The target was the LTD domain of the intermediate filament protein ifp-1 from Caenorhabditis elegans: NFQRFTRWYKGRVKISDVTADFVQLVNRSSKKSADVGGFKLIHEFGNKSVYVDLPVGLILAPKDSLKIYARGATHERGAVIAEIDFFDTTIHTNTSIRNTNNEVKSWFVYTS

The starting binder was an antibody Fv, with these heavy and light chains: VH: EVQLVQSGAEVKKPGSSVKVSCKASGGSFSNYVISWVRQAPGQGLEWMGAIEPTTGFTNYAQKFQGRVTITADESTSTAYMELSSLRSEDTAVYYCARLEEDEDYFAYWGQGTLVTVSS VL: NFMLTQPHSVSESPGKTVTISCTRSSGSIQDYFVQWYQQRPGSAPTTVIYEDDDRPSGVPDRFSGSIDSSSNSASLTISGLKTEDEADYYCQSVNGKDNSDVFGGGTKLTVL

Predicted structure:
């Protein structure tokens, strides 16, 4: 198990998983939609970073999820794609999602 | 049901330190966060900091950084908050509160510990 | 850093409805869950609303919470007021930059 560090955020949007193929966001609210348009995903590994801007108007319904795919992964049409062949889950990595005010909403850490 | 029981009231002189304990009973101490919140007489609630006992990770409010130390002992299901360099404005009731990871709110509160700082 | 601003006091008669506001000064109120706590004199706080609008077991359904993104505020509404509702009420949310908890200044509810 590489994810050992949980941030205690009391917010709607959380990174629920990071795999080589995708980063998954979930809306934790049972009742409220979350506007994630313009949010920025940052995947840091080694001395590299990959940035993904989420499209304007992207709304997560209550309890719904969204996968942000690596370029090399199999994905549905119209998916949000990161400019990386596969996300790195084999070394120490920090993956974060930030709102339009650059506030961290969630992060997901692999340690080795 | 979970209960949080805190140590008794203390009277302290300015410049000294106080260490308040918070013992959990009736539930698991792991997989949750213990926060410390104080309330000066006639004033509102003020968050001081928190600890995640399973990892030892702490987070302190900027106002208290350098003066507060929060620790936990899983073997005794007890968290501690130590506040140093006490001043008269530190006179307050100090509460521990439990944040459940799955419920995201302070579900359980200790009874409070009055700390009086006077010369 | 941000503040949660509440009215200092509100009052209303038994059987009536009162609404207590909680306005976030910066960052979006909808990005992080809002909790509401009730505190009677001499007692520790207890939770009456969590995750914006959910009630813990044992809290009557006359307590409700809501979020208004346009005014960047949360509200606690108490209908069918009873004299036992006389207490201080605090909203609480989180600072996403440093994962700290922030309480509102508190509202004294008087039931006349």
């Amino acid at each position: 198990n590489f994810q050992r560090f949980t941030r205690w955020y009391k917010g709607r949007v959380k990174i629920s998983d990071v795999t080589a193929d995708f980063v998954q966001l979930v809306n934790r609210s049972s009742k409220k939609s979350a506007d994630v348009g313009g949010f920025k995903l940052i995947h840091e590994f080694g001395n590299k970073s990959v940035y993904v801007d989420l499209p304007v108007g992207l709304i997560l319904a209550p309890k719904d999820s969204l996968k942000i795919y690596a370029r090399g992964a199999t994905h549905e049409r119209g998916a949000v794609i990161a400019e990386i062949d596969f996300f790195d889950t084999t070394i120490h990595t920090n993956t974060s999602i930030r709102n339009t005010n650059n506030e961290v909403k969630s992060w997901f850490v692999y340690t080795s | 049901e979970v209960q949080l029981v805190q140590s008794g009231a203390e009277v302290k002189k300015p410049g000294s330190s106080v260490k308040v304990s918070c013992k959990a009973s009736g539930g698991s101490f792991s997989n949750y966060v213990i926060s410390w919140v104080r309330q000066a007489p006639g004033q509102g609630l003020e968050w001081m900091g928190a600890i995640e006992p399973t990892t030892g990770f702490t987070n302190y409010a900027q106002k208290f950084q350098g003066r507060v130390t929060i620790t936990a002992d899983e073997s005794t299901s007890t968290a501690y908050m130590e506040l140093s360099s006490l001043r008269s404005e530190d006179t307050a009731v100090y509460y521990c509160a439990r944040l459940e990871e799955d419920e995201d709110y302070f579900a359980y509160w200790g009874q409070g510990t009055l700390v009086t700082v006077s010369s | 850093n941000f503040m949660l601003t509440q009215p200092h006091s509100v009052s209303e008669s038994p059987g009536k409805t009162v609404t207590i506001s909680c306005t976030r000064s910066s960052g979006s109120i909808q990005d992080y869950f809002v909790q509401w706590y009730q505190q009677r004199p001499g007692s520790a706080p207890t939770t009456v609303i969590y995750e914006d609008d959910d009630r813990p077991s044992g809290v009557p359904d006359r307590f409700s919470g809501s979020i208004d993104s346009s005014s960047n505020s949360a509200s606690l509404t108490i209908s069918g007021l009873k004299t036992e509702d006389e207490a201080d009420y605090y909203c609480q949310s989180v600072n996403g930059k440093d994962n700290s908890d922030v309480f509102g200044g508190g509202t004294k509810l008087t039931v006349l």

The site we'll be looking at, numbered sequentially like both antibody chains, combined strands and loops. The target's strands presented Phe5, Thr6, Arg7, Trp8, Lys105, Trp107 and Thr111, while its loops supplied Lys10, Arg12, Arg28, Lys32, Asn101 and Glu103. Every structure and binding change here was predicted by computation, and none was observed experimentally. Each variant was compared with the best design up to that point, which I'll call the parent sequence.

Let's begin with light-chain Gln92Val, in CDR-L3. The starting antibody could not be placed reliably on the target, so none of its residues had contacts I could point to. The predicted binding outcome, with the parent sequence as the point of comparison, was a wash. The placement remained uncertain with valine, and the swap was dropped.

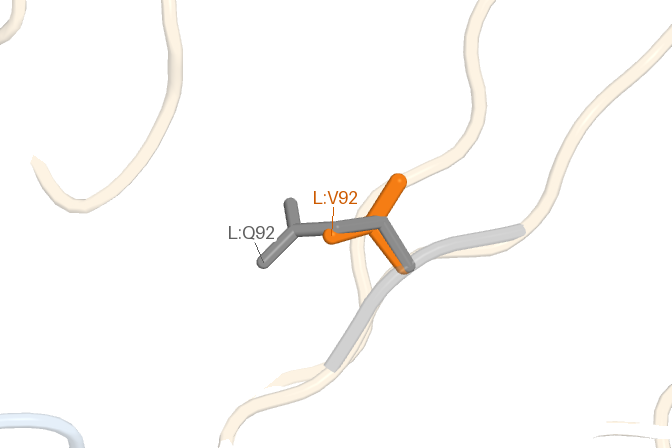
Light-chain Gln92Val is shown with the old side chain gray and the new one orange; target residues, blue in other close-ups, are too distant to appear. Only one of the repeated predictions is pictured each time, with dashes for its possible hydrogen bonds; the discussion ignores those that don't recur across predictions.

Next came light-chain Tyr32Trp + Asp53Gln, which enlarged a ring in CDR-L1 and removed a charge from CDR-L2. Introduced into this binder, the pair was probably a setback for modelled binding. No dependable structure emerged to explain it, and neither swap could be singled out.

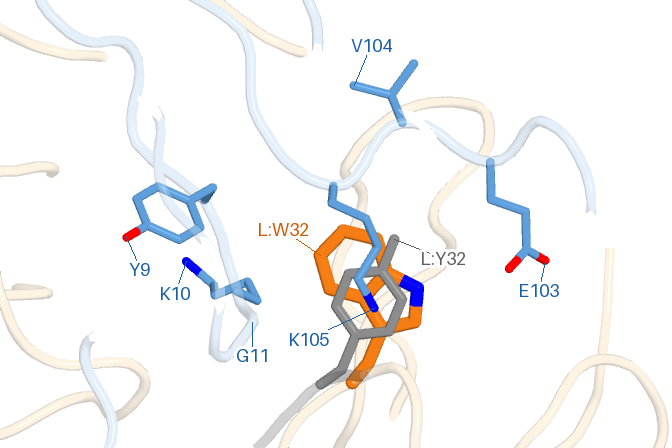
Light-chain Tyr32Trp is shown with target Tyr9, Lys10, Gly11 and Lys105.

Light-chain Asp31Ile traded a CDR-L1 carboxylate for a branched hydrocarbon. Against the target, this variant was predicted to perform worse than the parent sequence. Its position was unresolved too, but with so many lysines and arginines at the site, losing a negative charge was a plausible cause.

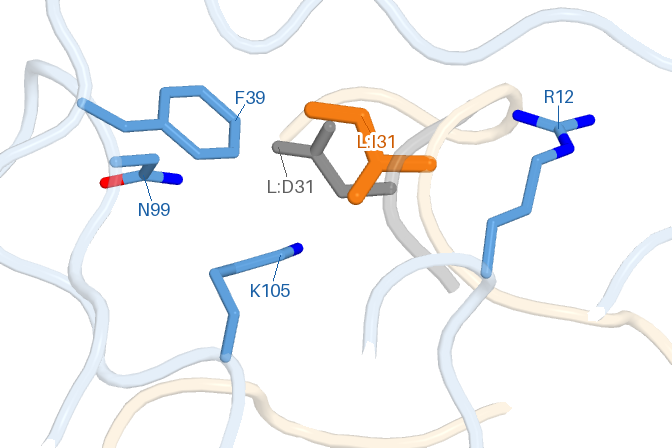
Light-chain Asp31Ile is shown with target Arg12, Phe39, Asn99 and Lys105.

Heavy-chain Asp104Phe + light-chain Asp53Lys + light-chain Asn99Met altered CDR-H3, CDR-L2 and CDR-L3 together. The computed outcome was a loss. There were no trustworthy contacts to inspect, although removing two acids and adding a lysine may have made the antibody a poorer match for a basic surface.

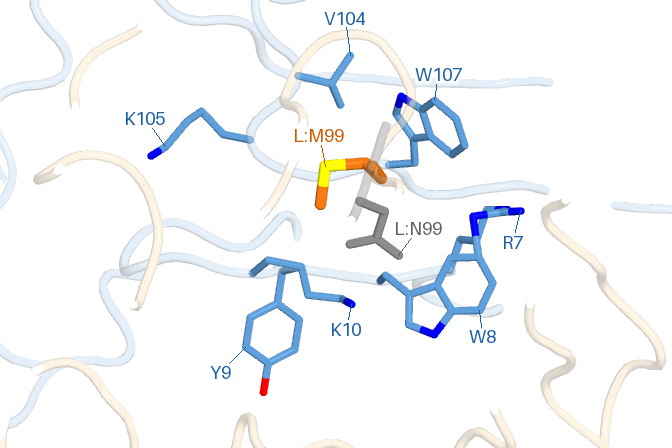
Light-chain Asn99Met is shown with target Trp8, Tyr9, Lys10 and Trp107.

Another combination was heavy-chain Phe57Ile + heavy-chain Asp104Glu + light-chain Asn99Met, which removed a CDR-H2 ring and preserved the net charge. This was a neutral change for predicted binding. The complex stayed ill-defined, so I can't say whether each swap was harmless or their effects cancelled.

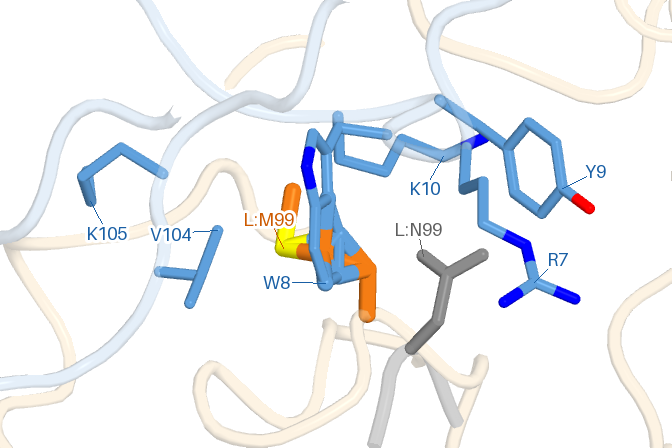
Light-chain Asn99Met appears with target Arg7, Trp8, Lys10 and Lys105.

Heavy-chain Phe57Trp put a larger aromatic group at that same CDR-H2 position. In the prediction, this variant performed on par with the parent sequence. The tryptophan did settle against target Phe5, Arg7 and Trp8, but having identifiable contacts brought no clear advantage, and phenylalanine stayed.

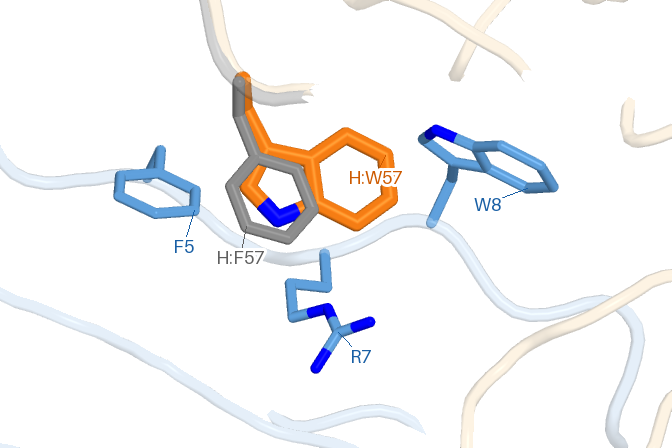
Heavy-chain Phe57Trp is shown with target Phe5, Arg7 and Trp8.

Heavy-chain Asp104Glu + light-chain Asp101Arg lengthened an acid in CDR-H3 and reversed a charge in CDR-L3. Relative to the parent sequence, the modelled outcome was a loss. No reliable geometry came with it. Since the glutamate had already appeared in a neutral combination, suspicion fell on bringing arginine toward a positive site, though that swap was never tested alone.

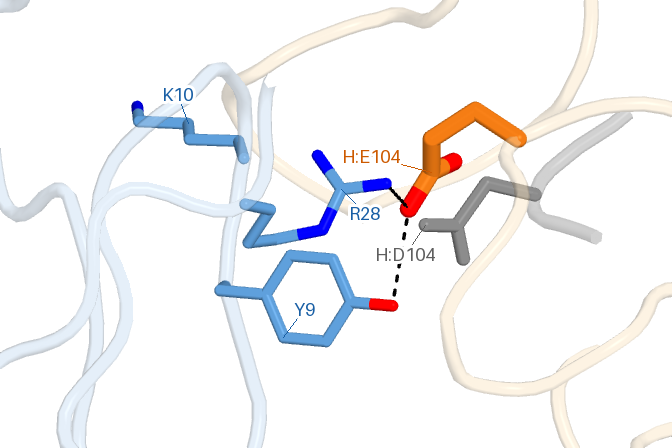
Heavy-chain Asp104Glu is shown with target Tyr9, Lys10 and Arg28.

Light-chain Asp53Ser kept a small polar side chain in CDR-L2 while removing its charge. The swap was a setback for predicted binding, again without a settled structure. Glutamine and lysine here had come with other changes, but serine isolated the position and suggested that the acid itself mattered.

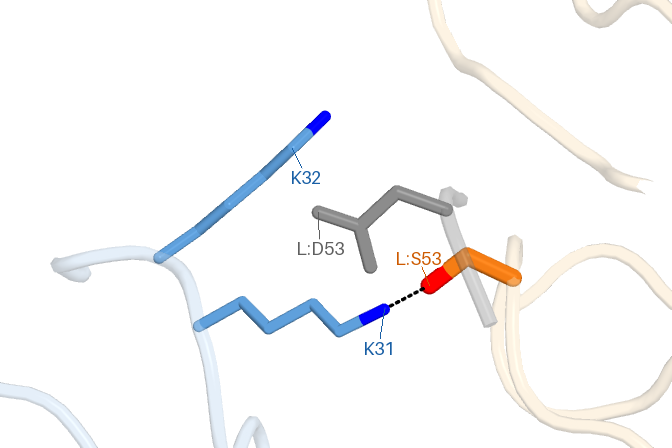
Light-chain Asp53Ser is shown with target Lys31 and Lys32.

Light-chain Asn99Met was then tried alone, replacing a short amide with a longer, nonpolar side chain. By the calculation, this variant probably performed worse than the parent sequence. No firm contacts explained why, and because methionine had also appeared in a neutral combination, any penalty may have depended on context.

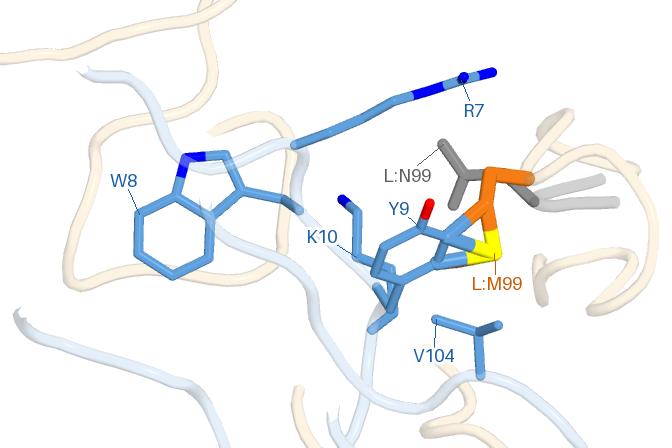
Light-chain Asn99Met is drawn with target Arg7, Trp8, Tyr9, Lys10 and Val104.

Heavy-chain Glu52Met exchanged a CDR-H2 acid for a flexible hydrophobic residue. The predicted outcome was a wash. Methionine lay against target Phe2, Arg4 and Phe5, perhaps gaining about as much from packing as it gave up in charge attraction. The starting design was still the parent sequence.

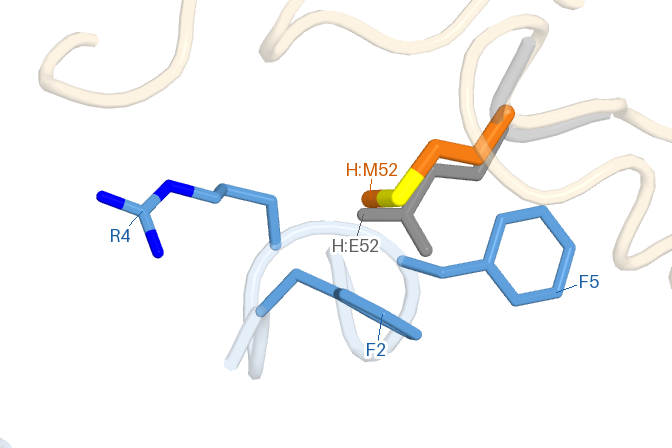
Heavy-chain Glu52Met is shown with target Phe2, Arg4 and Phe5.

Light-chain Gln30Asp replaced a CDR-L1 amide, whose partners were unknown, with a shorter, acidic side chain. Introduced into this binder, it was an improvement for predicted binding. Asp30 made a backbone hydrogen bond with target Arg12. That bond alone did not explain a preference for aspartate, but the added charge may have helped seat the loop against its basic neighbours. This variant became the parent sequence.

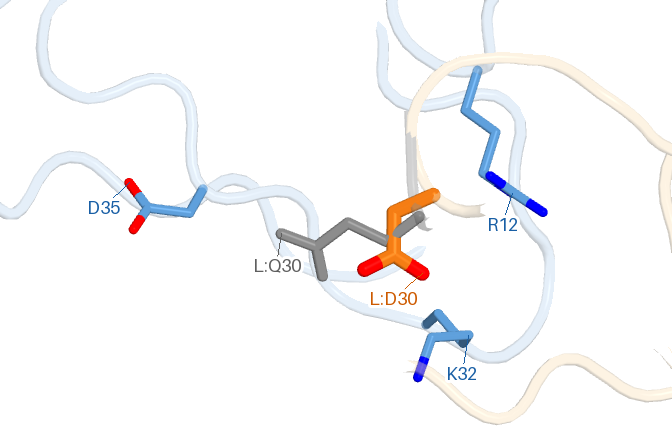
Light-chain Gln30Asp is shown with target Arg12, Lys32 and Asp35.

On that background came heavy-chain Thr54Ile + light-chain Ile29Glu. The threonine, in CDR-H2, had no consistent partner, while the isoleucine, in CDR-L1, had a backbone hydrogen bond with target Arg12. The variant was predicted to perform better than the parent sequence, and both swaps were kept. Heavy-chain Ile54 rested on target Phe5 and Thr111, and light-chain Glu29 hydrogen-bonded to target Asn101, despite lying near the like charge of Glu103. Light-chain Asp30 also gained a salt bridge to target Lys32, although heavy-chain Phe57 left target Trp8. New packing and new polar contacts could each have contributed.

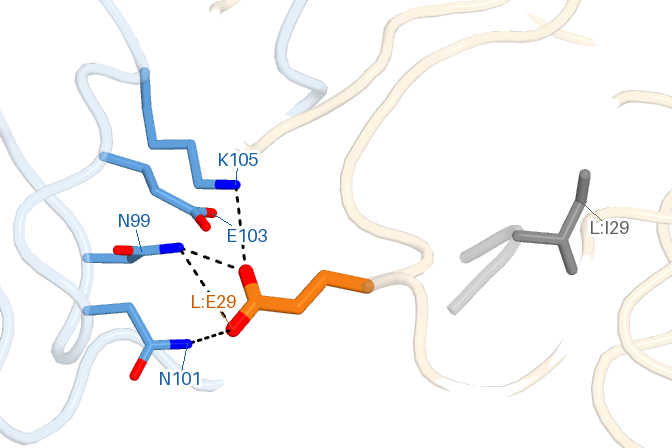
Light-chain Ile29Glu is shown with target Asn99, Asn101, Glu103 and Lys105.

Light-chain Glu29Ile then reversed one of those swaps, removing both the bond to target Asn101 and the repulsion near Glu103. The computed outcome was a loss. Isoleucine only grazed target Arg12, while light-chain Asp31 lost its backbone pairing with that arginine and now sat near target Glu103. Glutamate therefore had value of its own, possibly through how it positioned CDR-L1, and it stayed.

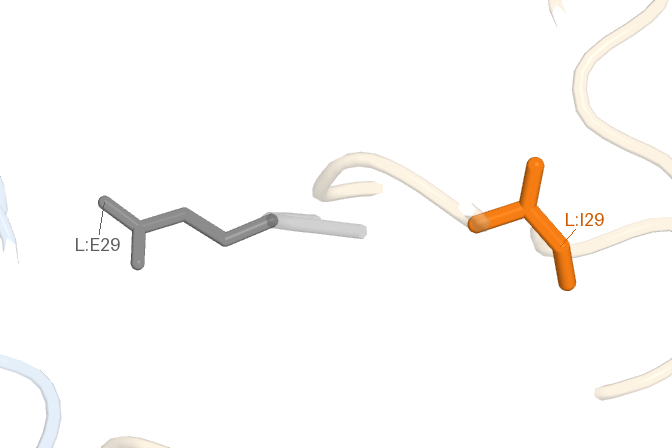
Light-chain Glu29Ile is shown with no target residue near enough to draw.

Now consider heavy-chain Glu52Ile + Glu101Pro + Glu103Ser. Glu52 had lain against target Phe5 and formed a salt bridge with Arg7. In CDR-H3, Glu101 had no stable contact and Glu103 only brushed target Arg28. Together, the swaps were an improvement for modelled binding, and all three entered the parent sequence. Ile52 nestled against target Thr6, Trp8 and Trp107, and heavy-chain Phe57 returned to target Trp8. The proline and serine scarcely reached target Arg7 and Arg28, respectively. Covering the tryptophans was an attractive explanation, but proline might also have stiffened CDR-H3. Remember, too, that methionine at position 52 had been neutral in the starting design, so hydrophobicity alone was no guarantee.

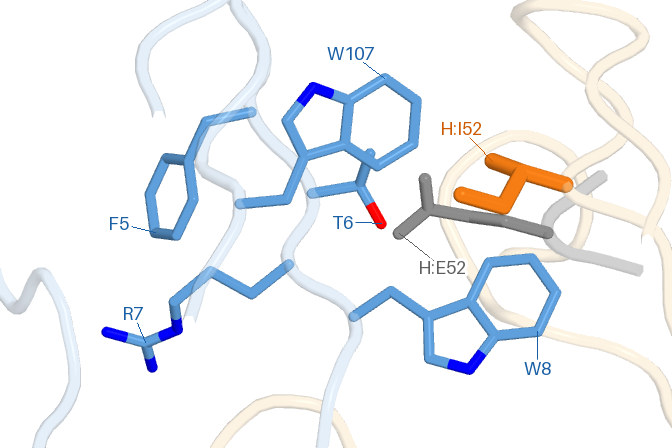
Heavy-chain Glu52Ile is shown with target Phe5, Thr6, Arg7, Trp8 and Trp107.

Heavy-chain Phe57Val + light-chain Glu29Ile + light-chain Phe33Pro followed. Phe57 had covered target Trp8 and Trp107, and Glu29 had no persistent partner in this parent sequence. Phe33, in CDR-L1, had spanned target Gly11, Arg12, Arg28 and Ser29, with a backbone-to-backbone hydrogen bond to Lys10. This variant was predicted to perform worse. Valine still reached both tryptophans, but proline retained only target Gly11 and Arg12, and isoleucine hardly met Arg12. Light-chain Asp30 also lost its salt bridge to that arginine. Proline has neither an aromatic ring nor a backbone NH, so it may have unsettled the loop, though Glu29Ile had already been costly alone.

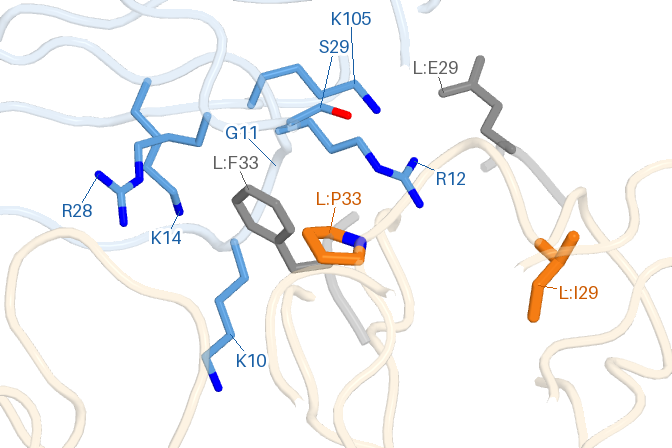
Light-chain Phe33Pro and Glu29Ile are shown with target Lys10, Gly11, Arg12, Arg28 and Ser29.

Light-chain Lys97Thr replaced a CDR-L3 lysine that had formed a salt bridge with target Glu103. The predicted outcome was a wash, and lysine remained. Threonine made only glancing contact with that glutamate, while the heavy chain gained some hydrogen bonds and lost some packing. The bridge may have been worth little, as is common where water competes for the charges.

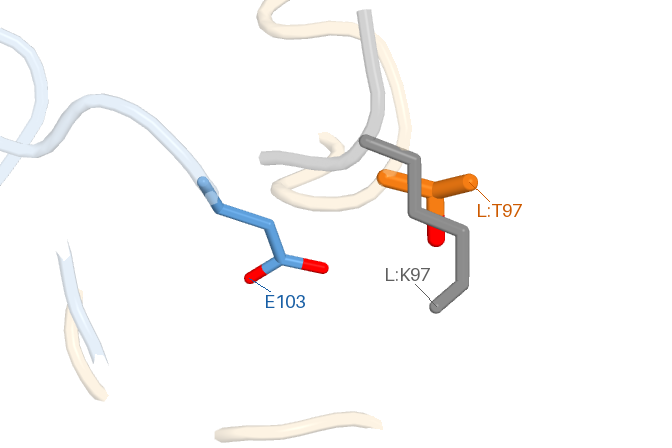
Light-chain Lys97Thr is shown with target Glu103.

Heavy-chain Val33Ala + Thr55Ile + Phe57Tyr changed residues facing the target's strands. Val33, in CDR-H1, had touched target Trp8; Thr55, in CDR-H2, had skimmed target His92, Val109 and Thr111; and Phe57 had contacted both tryptophans. The combination was neutral for computed binding and was not kept. Alanine still reached target Trp8, and isoleucine and tyrosine each met Trp8 and Trp107. However, heavy-chain Ile52 lost target Trp107, suggesting that the packing had mostly been redistributed.

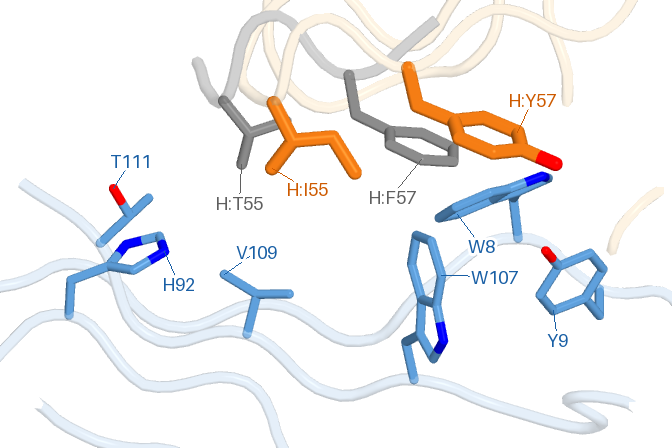
Heavy-chain Phe57Tyr and Thr55Ile are shown with target Trp8, His92, Trp107, Val109 and Thr111.

Heavy-chain Thr55Ile was also tried alone, replacing the same loosely engaged threonine. Against the target, this variant was predicted to perform slightly better than the parent sequence, and it was kept. Isoleucine leaned on target Trp107 and Thr111, and heavy-chain Ile52 held its contacts, although heavy-chain Asn59 and Leu99 slipped off target Trp8 and Lys10, respectively. A little more buried nonpolar surface could explain the small gain, which the accompanying swaps may previously have offset.

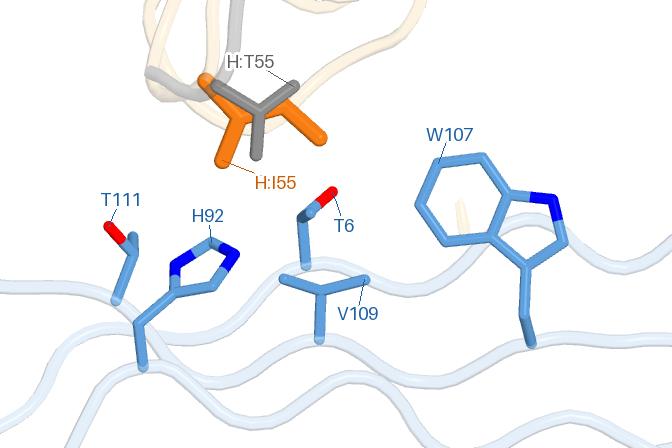
Heavy-chain Thr55Ile is shown with target Thr6, His92, Trp107, Val109 and Thr111.

That variant was the best design overall: VH: EVQLVQSGAEVKKPGSSVKVSCKASGGSFSNYVISWVRQAPGQGLEWMGAIIPIIGFTNYAQKFQGRVTITADESTSTAYMELSSLRSEDTAVYYCARLEPDSDYFAYWGQGTLVTVSS VL: NFMLTQPHSVSESPGKTVTISCTRSSGSEDDYFVQWYQQRPGSAPTTVIYEDDDRPSGVPDRFSGSIDSSSNSASLTISGLKTEDEADYYCQSVNGKDNSDVFGGGTKLTVL

It carried heavy-chain Glu52Ile + Thr54Ile + Thr55Ile + Glu101Pro + Glu103Ser and light-chain Ile29Glu + Gln30Asp. Its predicted binding was far better than that of the starting antibody, and its interface was modelled with confidence.

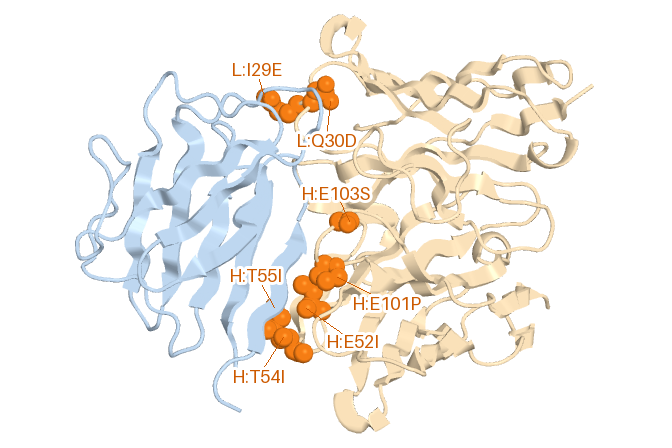
The whole final complex is shown with the target pale blue, the binder pale orange, and side chains that differ from the start as orange spheres.

So what did this target want from a binder? The predictions favored hydrophobic side chains over its strands. Heavy-chain isoleucines at 52, 54 and 55, together with Phe57, covered target Thr6, Trp8, Trp107 and Thr111, although only Ile55 had its benefit isolated. Acids flanked this patch, with heavy-chain Glu74, Asp102 and Asp104 pairing with target Arg4, Arg7 and Lys14, respectively.

Around the target's basic loops, the predictions favored an acidic light chain. Its Glu29 hydrogen-bonded to target Asn101, Asp30 bridged target Arg12 and Lys32, Asp31 paired with target Lys105, Asp53 bonded to target Ser30, and Asp101 paired with target Lys10. Among these charges, the rings of light-chain Tyr32 and Phe33 lay over the target loop around Gly11.

What the predictions discouraged was removing the light-chain acids at 29, 31 or 53 and, less certainly, reversing the charge at light-chain 101, replacing those two rings, or putting methionine at light-chain 99. Yet negative charge was not needed everywhere, since three heavy-chain glutamates were given up in a variant with better predicted binding. The favored design placed its acids where they had basic or polar partners, and its nonpolar side chains over the target's tryptophans.